# Tuning a nanobody against a Brevibacillus DUF1934 protein

The starting design is a 116-residue nanobody set against the strands of a DUF1934 domain-containing protein from Brevibacillus. Every structure and outcome here comes from computational prediction, with no experimental check.

Target: MQNVTIQLVITHTADRQTERTELRYPGRAANRENGWYFSYTEQVEGIGEVGTILKIALSEVTLLRQGKLQMKQVFAKGKSSECHYVSPHGRFRMETYTRMLRIEREEERPAAIRTQYQLWLDGQYLGEYELDVRIDWE

Starting nanobody: EVQLVESGGGLVQAGGSLRLSCAASGSIFTDLFMGWYRQAPGKQRVVVASILGKKTTYYSNSVKGRFTISRDNAKNTVYLQMNSLKPEDTAVYYCWLVVHLIVFYWGQGTQVTVSS

Structure prediction before any mutation:
């Protein structure tokens, strides 16, 4: 297990309006046979601590939340994925369609991810998203 | 802290109208997605309507043509105009919204009762 800093930028766009969120977490990295695993703890307003795993495979990225927020979001270019999003405030059926996924690697280790995707919640369209992740290896 | 406060519920005769309001407060300032769910006694919670951004709306089939969702971004408030109400519309109506990192917040609900 190796220490990293994980920087995330989420951009949400609908009706020509854009909201951008920047987050930065200390995390730990582990290399497994089927990809790199990054773990960190999110602080979520009104919810508390949420354990999060970012898995980076060759052509697929998985974002997994465990605890008071539960979800598994899979990004793979041109593919849809579906999960149940579970929180203290409710349970929702979430669908993700990935328009674009780019994984940048340095010395065979992930350095950055960019994915552009659409999101639905119980059949309701939530707009266009971009997730940018940067991994700072220590 | 995020708080959602619903108002405008009550008792109304079939064929009548009500207007629900939901005001969001706390550290939310401009969320792009807000909406309404309802839950009738002994039933699962179901989607009623939602609004994305300024004008992109969604309505369940059971309320299309009778209900209208709108928002006032200056007041951070969403409205549900409910016309031609039926006894089947009797439920607790919950306001909800999505903030960053796909965190959903849910109000305490407001009761709507439609008598025949």
């Amino acid at each position: 297990m190796q220490n990293v800093t994980i920087q995330l930028v989420i951009t949400h766009t609908a009706d020509r309006q854009t909201e951008r969120t920047e987050l930065r977490y200390p995390g730990r990295a582990a290399n497994r046979e089927n990809g790199w695993y990054f773990s960190y703890t999110e602080q979520v307003e009104g919810i508390g601590e949420v354990g999060t795993i970012l898995k980076i495979a060759l052509s697929e990225v998985t974002l997994l939340r465990q605890g008071k927020l539960q979800m598994k979001q899979v990004f793979a270019k041109g593919k849809s994925s579906e999960c149940h999003y579970v929180s203290p405030h409710g349970r929702f059926r979430m669908e993700t369609y990935t328009r674009m996924l780019r994984i940048e690697r340095e010395e065979e280790r992930p350095a950055a991810i960019r994915t552009q995707y659409q999101l639905w919640l119980d059949g309701q369209y939530l707009g266009e998203y971009e997730l940018d992740v940067r991994i700072d290896w220590e | 802290e995020v708080q959602l406060v619903e108002s405008g519920g009550g008792l109304v005769q079939a064929g009548g109208s009500l207007r629900l309001s939901c005001a969001a407060s706390g550290s939310i300032f401009t969320d792009l997605f807000m909406g309404w769910y309802r839950q009738a006694p002994g039933k699962q919670r179901v989607v009623v309507a939602s609004i994305l951004g300024k004008k992109t709306t969604y309505y369940s089939n059971s309320v299309k043509g009778r209900f209208t969702i709108s928002r006032d971004n200056a007041k951070n408030t969403v409205y549900l105009q409910m016309n031609s109400l039926k006894p089947e519309d009797t439920a607790v109506y919950y306001c909800w919204l999505v903030v960053h990192l796909i965190v959903f917040y849910w109000g305490q609900g407001t009761q709507v009762t439609v008598s025949s």

Numbering is sequential along each chain, with no antibody scheme applied. CDR3 lies against hydrophobic target residues including Tyr85, Phe92, Leu119 and Leu121. CDR1 and CDR2 reach the target's His12 to Gln17 stretch and its Gln124 and Leu126, and the framework adds contacts. Each mutant is built on, and compared with, the best design so far, which I call the incumbent.

## 1. Ser50 to Arg

The binder's Ser50, in CDR2, hydrogen bonds to target Gln124. With Arg, the nanobody is predicted to associate far less readily than the incumbent. No reliable pose emerges, so there are no new contacts to inspect. A long, charged side chain probably cannot fit where serine does.

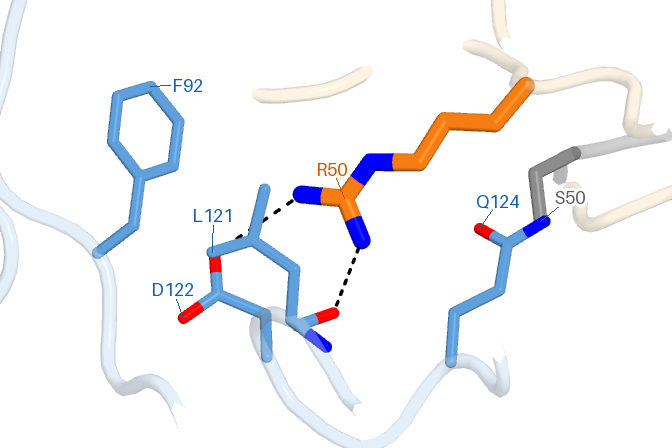
Ser50 to Arg near target Phe92, Leu121, Asp122 and Gln124, with the old side chain gray, the new one orange and target residues blue. Here and below, any dashes link polar atoms that lie close in one sampled model; some don't hold up in repeat predictions, and the text doesn't count them.

## 2. Phe104 to Ile

Phe104 in CDR3 rests against target Tyr85, Phe92 and Leu121. Predicted affinity improves with Ile, and this mutant becomes the incumbent. Ile104 keeps those partners and adds a backbone hydrogen bond to Tyr85, while the binder's Trp96 reaches target Phe92 and its Leu32 reaches target Glu19. A smaller hydrophobic side chain may let the loop settle closer.

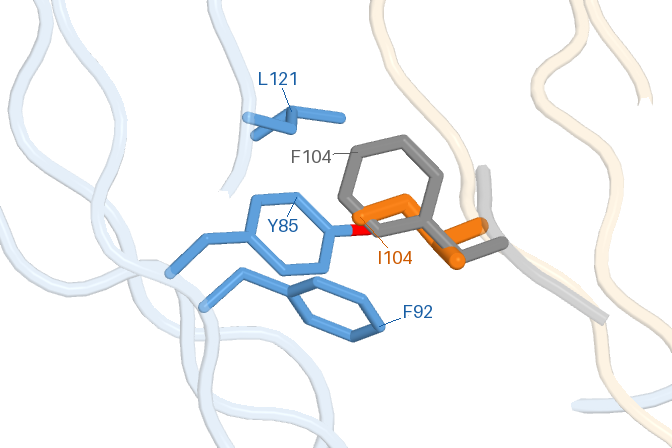
Phe104 to Ile beside target Tyr85, Phe92 and Leu121.

## 3. Thr30 to Ser, His100 to Pro

Thr30 in CDR1 only grazes target Glu19, and His100 in CDR3 leans on target Thr21. Modelled binding improves, and both changes carry forward.

Ser30 stays peripheral, while Pro100 touches target Ile10 as well as Thr21. Framework Arg45 now engages the target's Phe92 and Arg91 backbone, though the binder's Ile102 loses its backbone hydrogen bond to target Tyr85. Proline may stiffen the loop usefully, but neither change is tested alone.

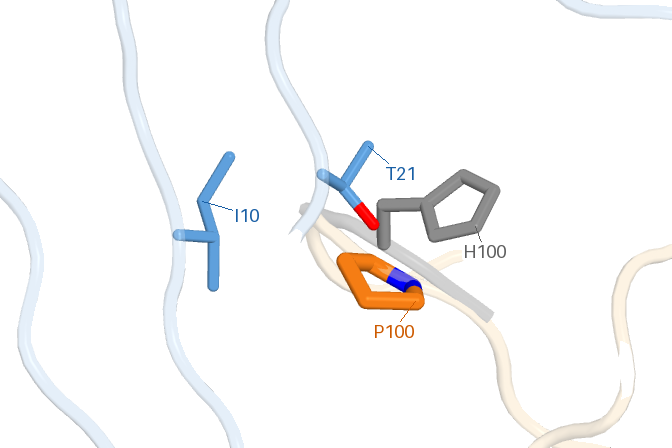
His100 to Pro beside target Ile10 and Thr21.

## 4. Ile104 to Phe

The binder's Ile104 sits among target Tyr85, Phe92 and Leu121. Restoring Phe is predicted to be highly detrimental to binding. The ring keeps Tyr85 and Leu121 but misses Phe92, and the binder's distant Leu32 loses target His12, Thr13 and Ala14. Phe does reach Phe92 in the starting design, so I suspect its bulk is harder to accommodate in the revised loop.

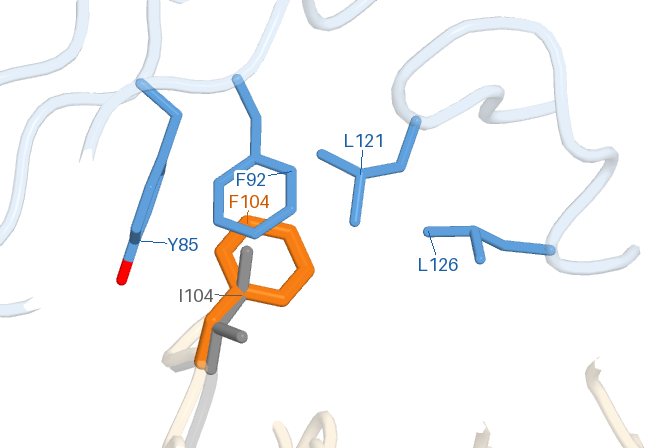
Ile104 to Phe among target Tyr85, Phe92, Leu121 and Leu126.

## 5. Ser50 to Gly

This change removes the CDR2 side chain that hydrogen bonds to target Gln124. The nanobody's predicted hold loosens. Gly50 makes no lasting contact, framework Val47 loses Gln124, and framework Tyr37 loses target Phe92 and Asp122. Taken with the Arg mutant, this suggests the position needs something both small and able to hydrogen bond.

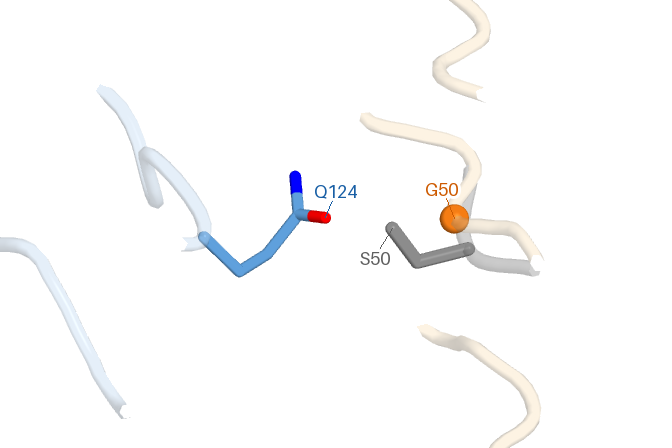
Ser50 to Gly beside target Gln124.

## 6. Ile104 to Thr, Tyr105 to Asp

In CDR3, Ile104 occupies the target's Tyr85, Phe92 and Leu121 patch, while Tyr105 lies against target Glu45 and hydrogen bonds to its backbone. The pair leaves a much weaker predicted binder, with no trustworthy pose. Thr would bring a hydroxyl into greasy surroundings, and Asp would put negative charge near a glutamate. Either could be responsible.

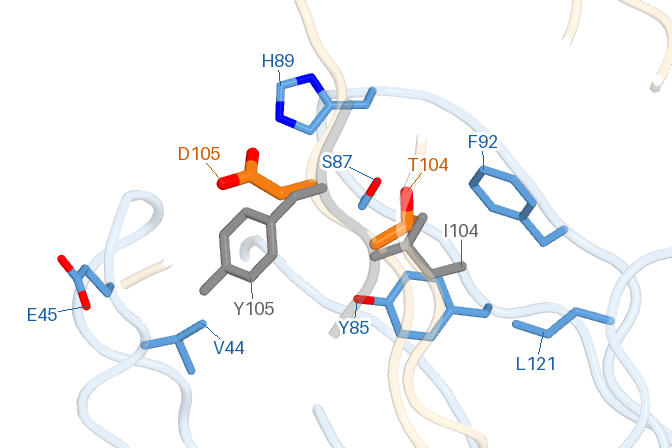
Ile104 to Thr and Tyr105 to Asp, overlaid on the incumbent's pose near target Glu45, Tyr85, Phe92 and Leu121.

## 7. Thr56 to Ser, Ile104 to Phe

Thr56 in CDR2 hydrogen bonds to target Asp15 through both backbone and side chain, and the binder's Ile104 contacts target Tyr85, Phe92 and Leu121. This mutant is expected to associate less readily than the incumbent.

Ser56 merely brushes Asp15, and Phe104 touches target Leu126 but again misses Phe92. Since Phe104 is costly alone, it is the likelier cause. The contacts do not explain why the drop is smaller this time.

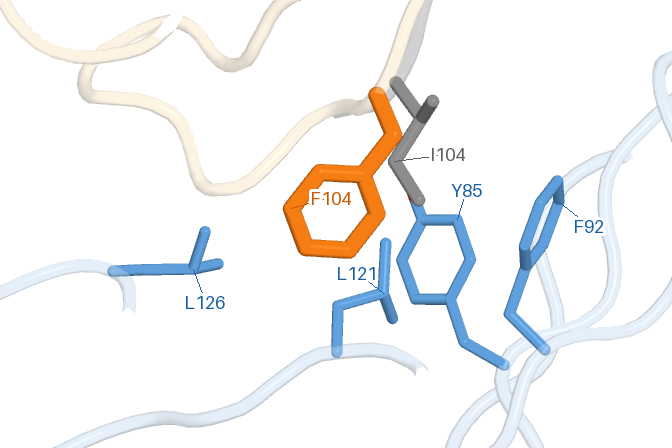
Ile104 to Phe with target Tyr85, Phe92, Leu121 and Leu126.

## 8. Leu101 to Glu, Ile104 to Tyr

In CDR3, Leu101 meets target Ile10 and Leu23, and Ile104 meets target Tyr85, Phe92 and Leu121. Predicted affinity falls sharply, and no dependable pose is found. Glu could bury a charge against nonpolar residues, while Tyr is even larger than Phe. Their effects cannot be separated.

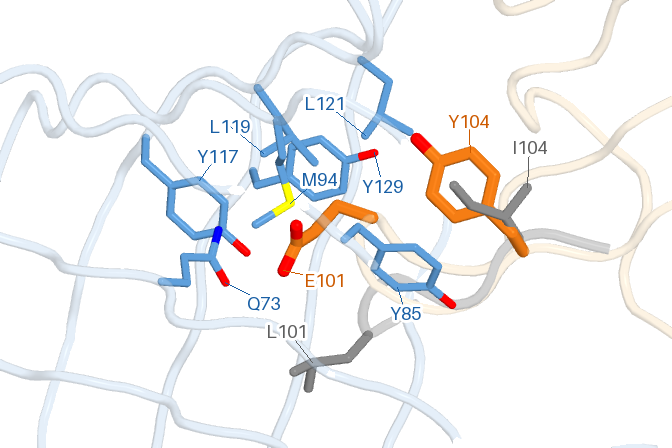
Leu101 to Glu and Ile104 to Tyr, overlaid on the incumbent's pose near target Gln73, Tyr85, Tyr117, Leu119 and Leu121.

## 9. Tyr58 to Lys

The ring of Tyr58 in CDR2 lies against target Gln124. Computed binding deteriorates with Lys, which only skims the target's Gly123 and Gln124. The binder's Thr56 also loses its backbone hydrogen bond to target Asp15. A flat ring probably supports this edge of the interface better than a flexible, charged chain.

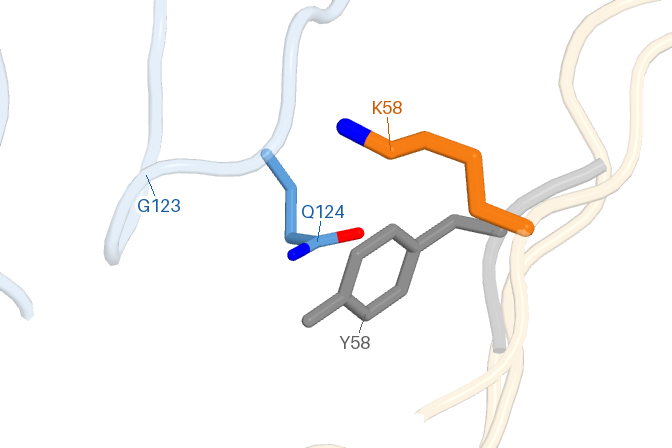
Tyr58 to Lys beside target Gly123 and Gln124.

## 10. Val103 to Met

Val103 in CDR3 touches target Val44. Met is predicted to be detrimental to binding. It still touches Val44, but the binder's Ser27 loses its hydrogen bond to target Glu45, and its Ile102 loses target Tyr129 while regaining the backbone bond to target Tyr85. The longer side chain may nudge its neighbours aside without finding new partners.

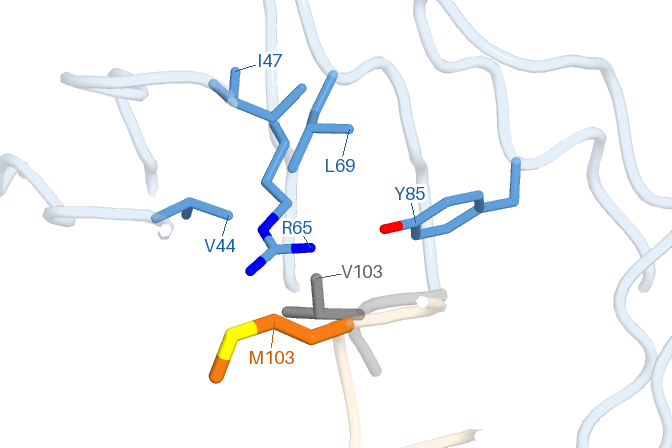
Val103 to Met among target Val44, Ile47, Arg65, Leu69 and Tyr85.

## 11. Val98 to Trp

Val98 in CDR3 nestles against target Leu121 and Leu126. With Trp, the modelled hold loosens greatly. The indole reaches target Tyr85, Met94 and Leu126 and hydrogen bonds to Tyr129, which looks attractive. However, it gives up Leu121, and framework Tyr37 loses target Phe92 and Asp122. The big ring seems to gain its contacts by displacing others.

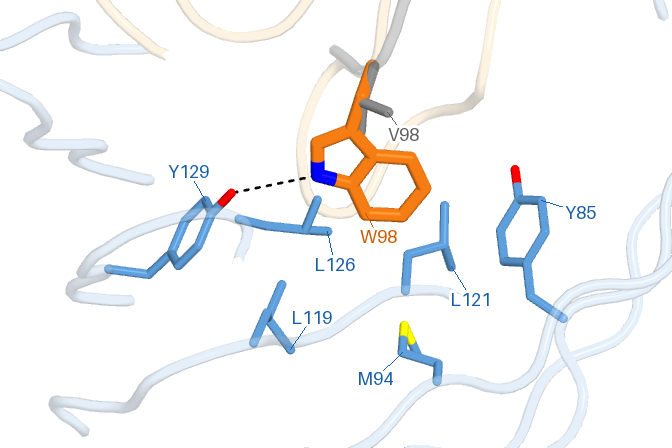
Val98 to Trp among target Tyr85, Met94, Leu121, Leu126 and Tyr129.

## 12. Leu32 to Ile, Leu101 to Ile

Leu32 in CDR1 spans target His12, Thr13, Ala14, Gln17 and Glu19, while Leu101 in CDR3 contacts target Ile10 and Leu23. These changes give a stronger predicted binder, which becomes the incumbent.

Ile32 trades Thr13 and Ala14 for target Thr18. Ile101 moves to target Thr21 and forms a backbone hydrogen bond with target Arg65, and the binder's Ile102 picks up target Tyr117. Branching near the backbone may seat the loops better against the strands, but the credit belongs to the pair.

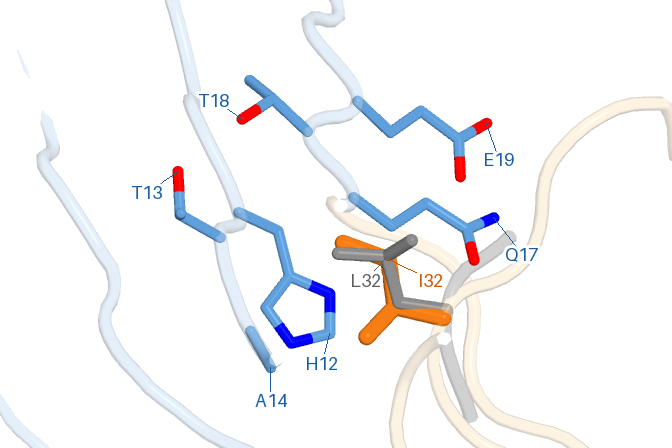
Leu32 to Ile beside target His12, Gln17, Thr18 and Glu19.

## 13. Lys55 to Gly, Ile102 to Phe

Lys55 in CDR2 hydrogen bonds through its backbone to target Asp15. Ile102 in CDR3 does likewise with target Arg65 and rests on target Tyr117 and Leu119. The mutant is predicted to associate far less readily.

Both backbone bonds survive. Phe102 keeps Leu119 but leaves Tyr117 for target Tyr85, Met94 and Leu121, possibly crowding the patch that the binder's Ile104 uses. Gly55 could also make CDR2 too flexible, so the cause is unresolved.

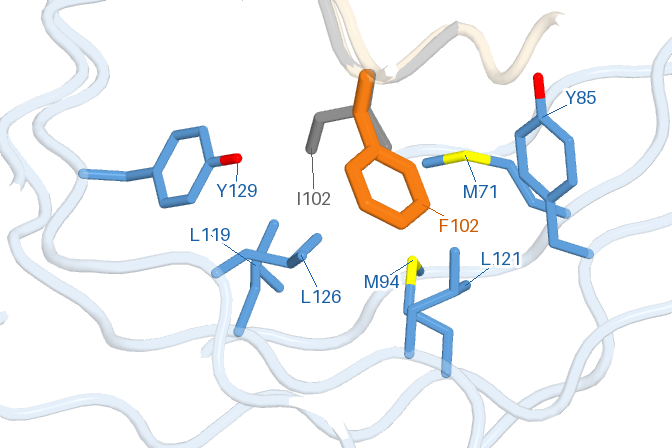
Ile102 to Phe among target Tyr85, Met94, Leu119 and Leu121.

## 14. Lys54 to Gly, Thr56 to Ser

In CDR2, Lys54 makes a backbone hydrogen bond to target Asp15, which Thr56 now only grazes. Predicted affinity is about the same, so the incumbent stays. Gly54 and Ser56 both bond to Asp15 through their backbones, and the binder's Arg71 gains a hydrogen bond to target Gln17. This turn appears to depend more on its backbone than on these side chains.

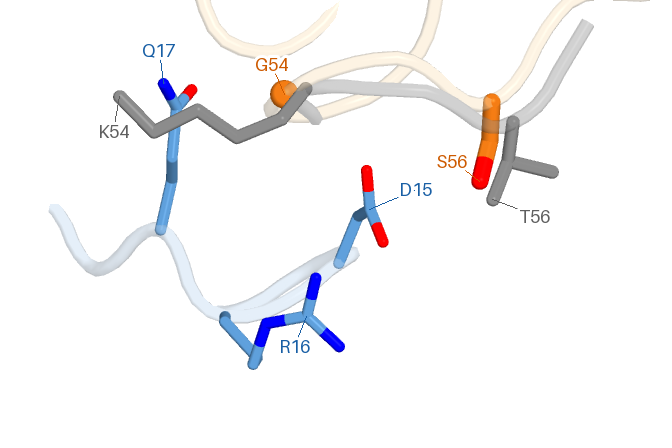
Lys54 to Gly and Thr56 to Ser near target Asp15, Arg16 and Gln17.

## 15. Gly53 to Leu

Gly53 in CDR2 makes only glancing contact with target Ala14, Asp15 and Gln17. Modelled binding deteriorates with Leu. The new side chain presses against Ala14 and Gln17, but the binder's Ile32 loses target Gln17 and Thr18, and framework Arg45 loses target Phe92. Leucine probably competes with CDR1 for space.

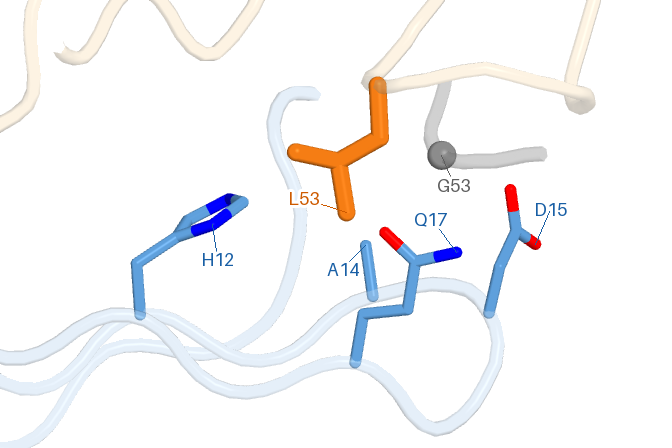
Gly53 to Leu beside target His12, Ala14, Asp15 and Gln17.

## The best design and what the target wants

Mutant 12 is the best overall, with a confidently modelled interface and much stronger predicted binding than the start. It carries Thr30 to Ser, Leu32 to Ile, His100 to Pro, Leu101 to Ile and Phe104 to Ile.

Final nanobody: EVQLVESGGGLVQAGGSLRLSCAASGSIFSDIFMGWYRQAPGKQRVVVASILGKKTTYYSNSVKGRFTISRDNAKNTVYLQMNSLKPEDTAVYYCWLVVPIIVIYWGQGTQVTVSS

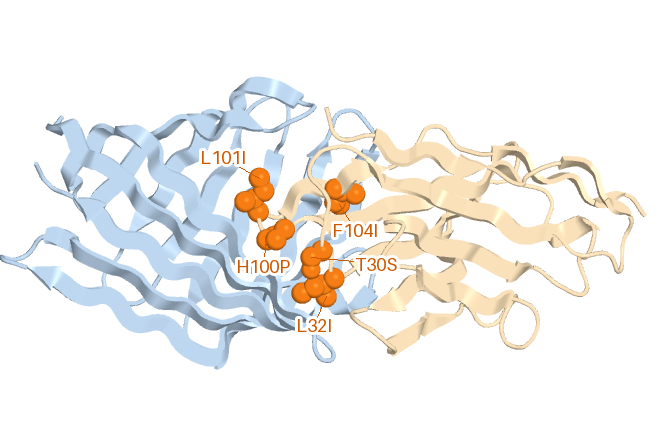
The final complex, with the target pale blue, the nanobody pale orange and side chains that differ from the start as orange spheres.

The predictions favor a CDR3 of compact, branched hydrophobic residues. The clearest case is Ile104, against target Tyr85, Phe92 and Leu121, with Val98 and Val103 also preferred to the larger replacements tried. Support for the binder's Ile32, Pro100, Ile101 and Ile102 comes only from paired changes.

In CDR2, they favor Ser50 and Tyr58 around target Gln124, a tiny residue at 53, and a backbone that hydrogen bonds to target Asp15. Framework Tyr37 and Arg45 against target Phe92 and Asp122 also look worth preserving, since several weaker mutants lose contacts there.

They argue against extra bulk at binder positions 50, 53, 98, 103 and 104 and, less certainly, against Phe at 102 or polar and acidic replacements in CDR3. Added contacts count for little here when they displace the surrounding interface.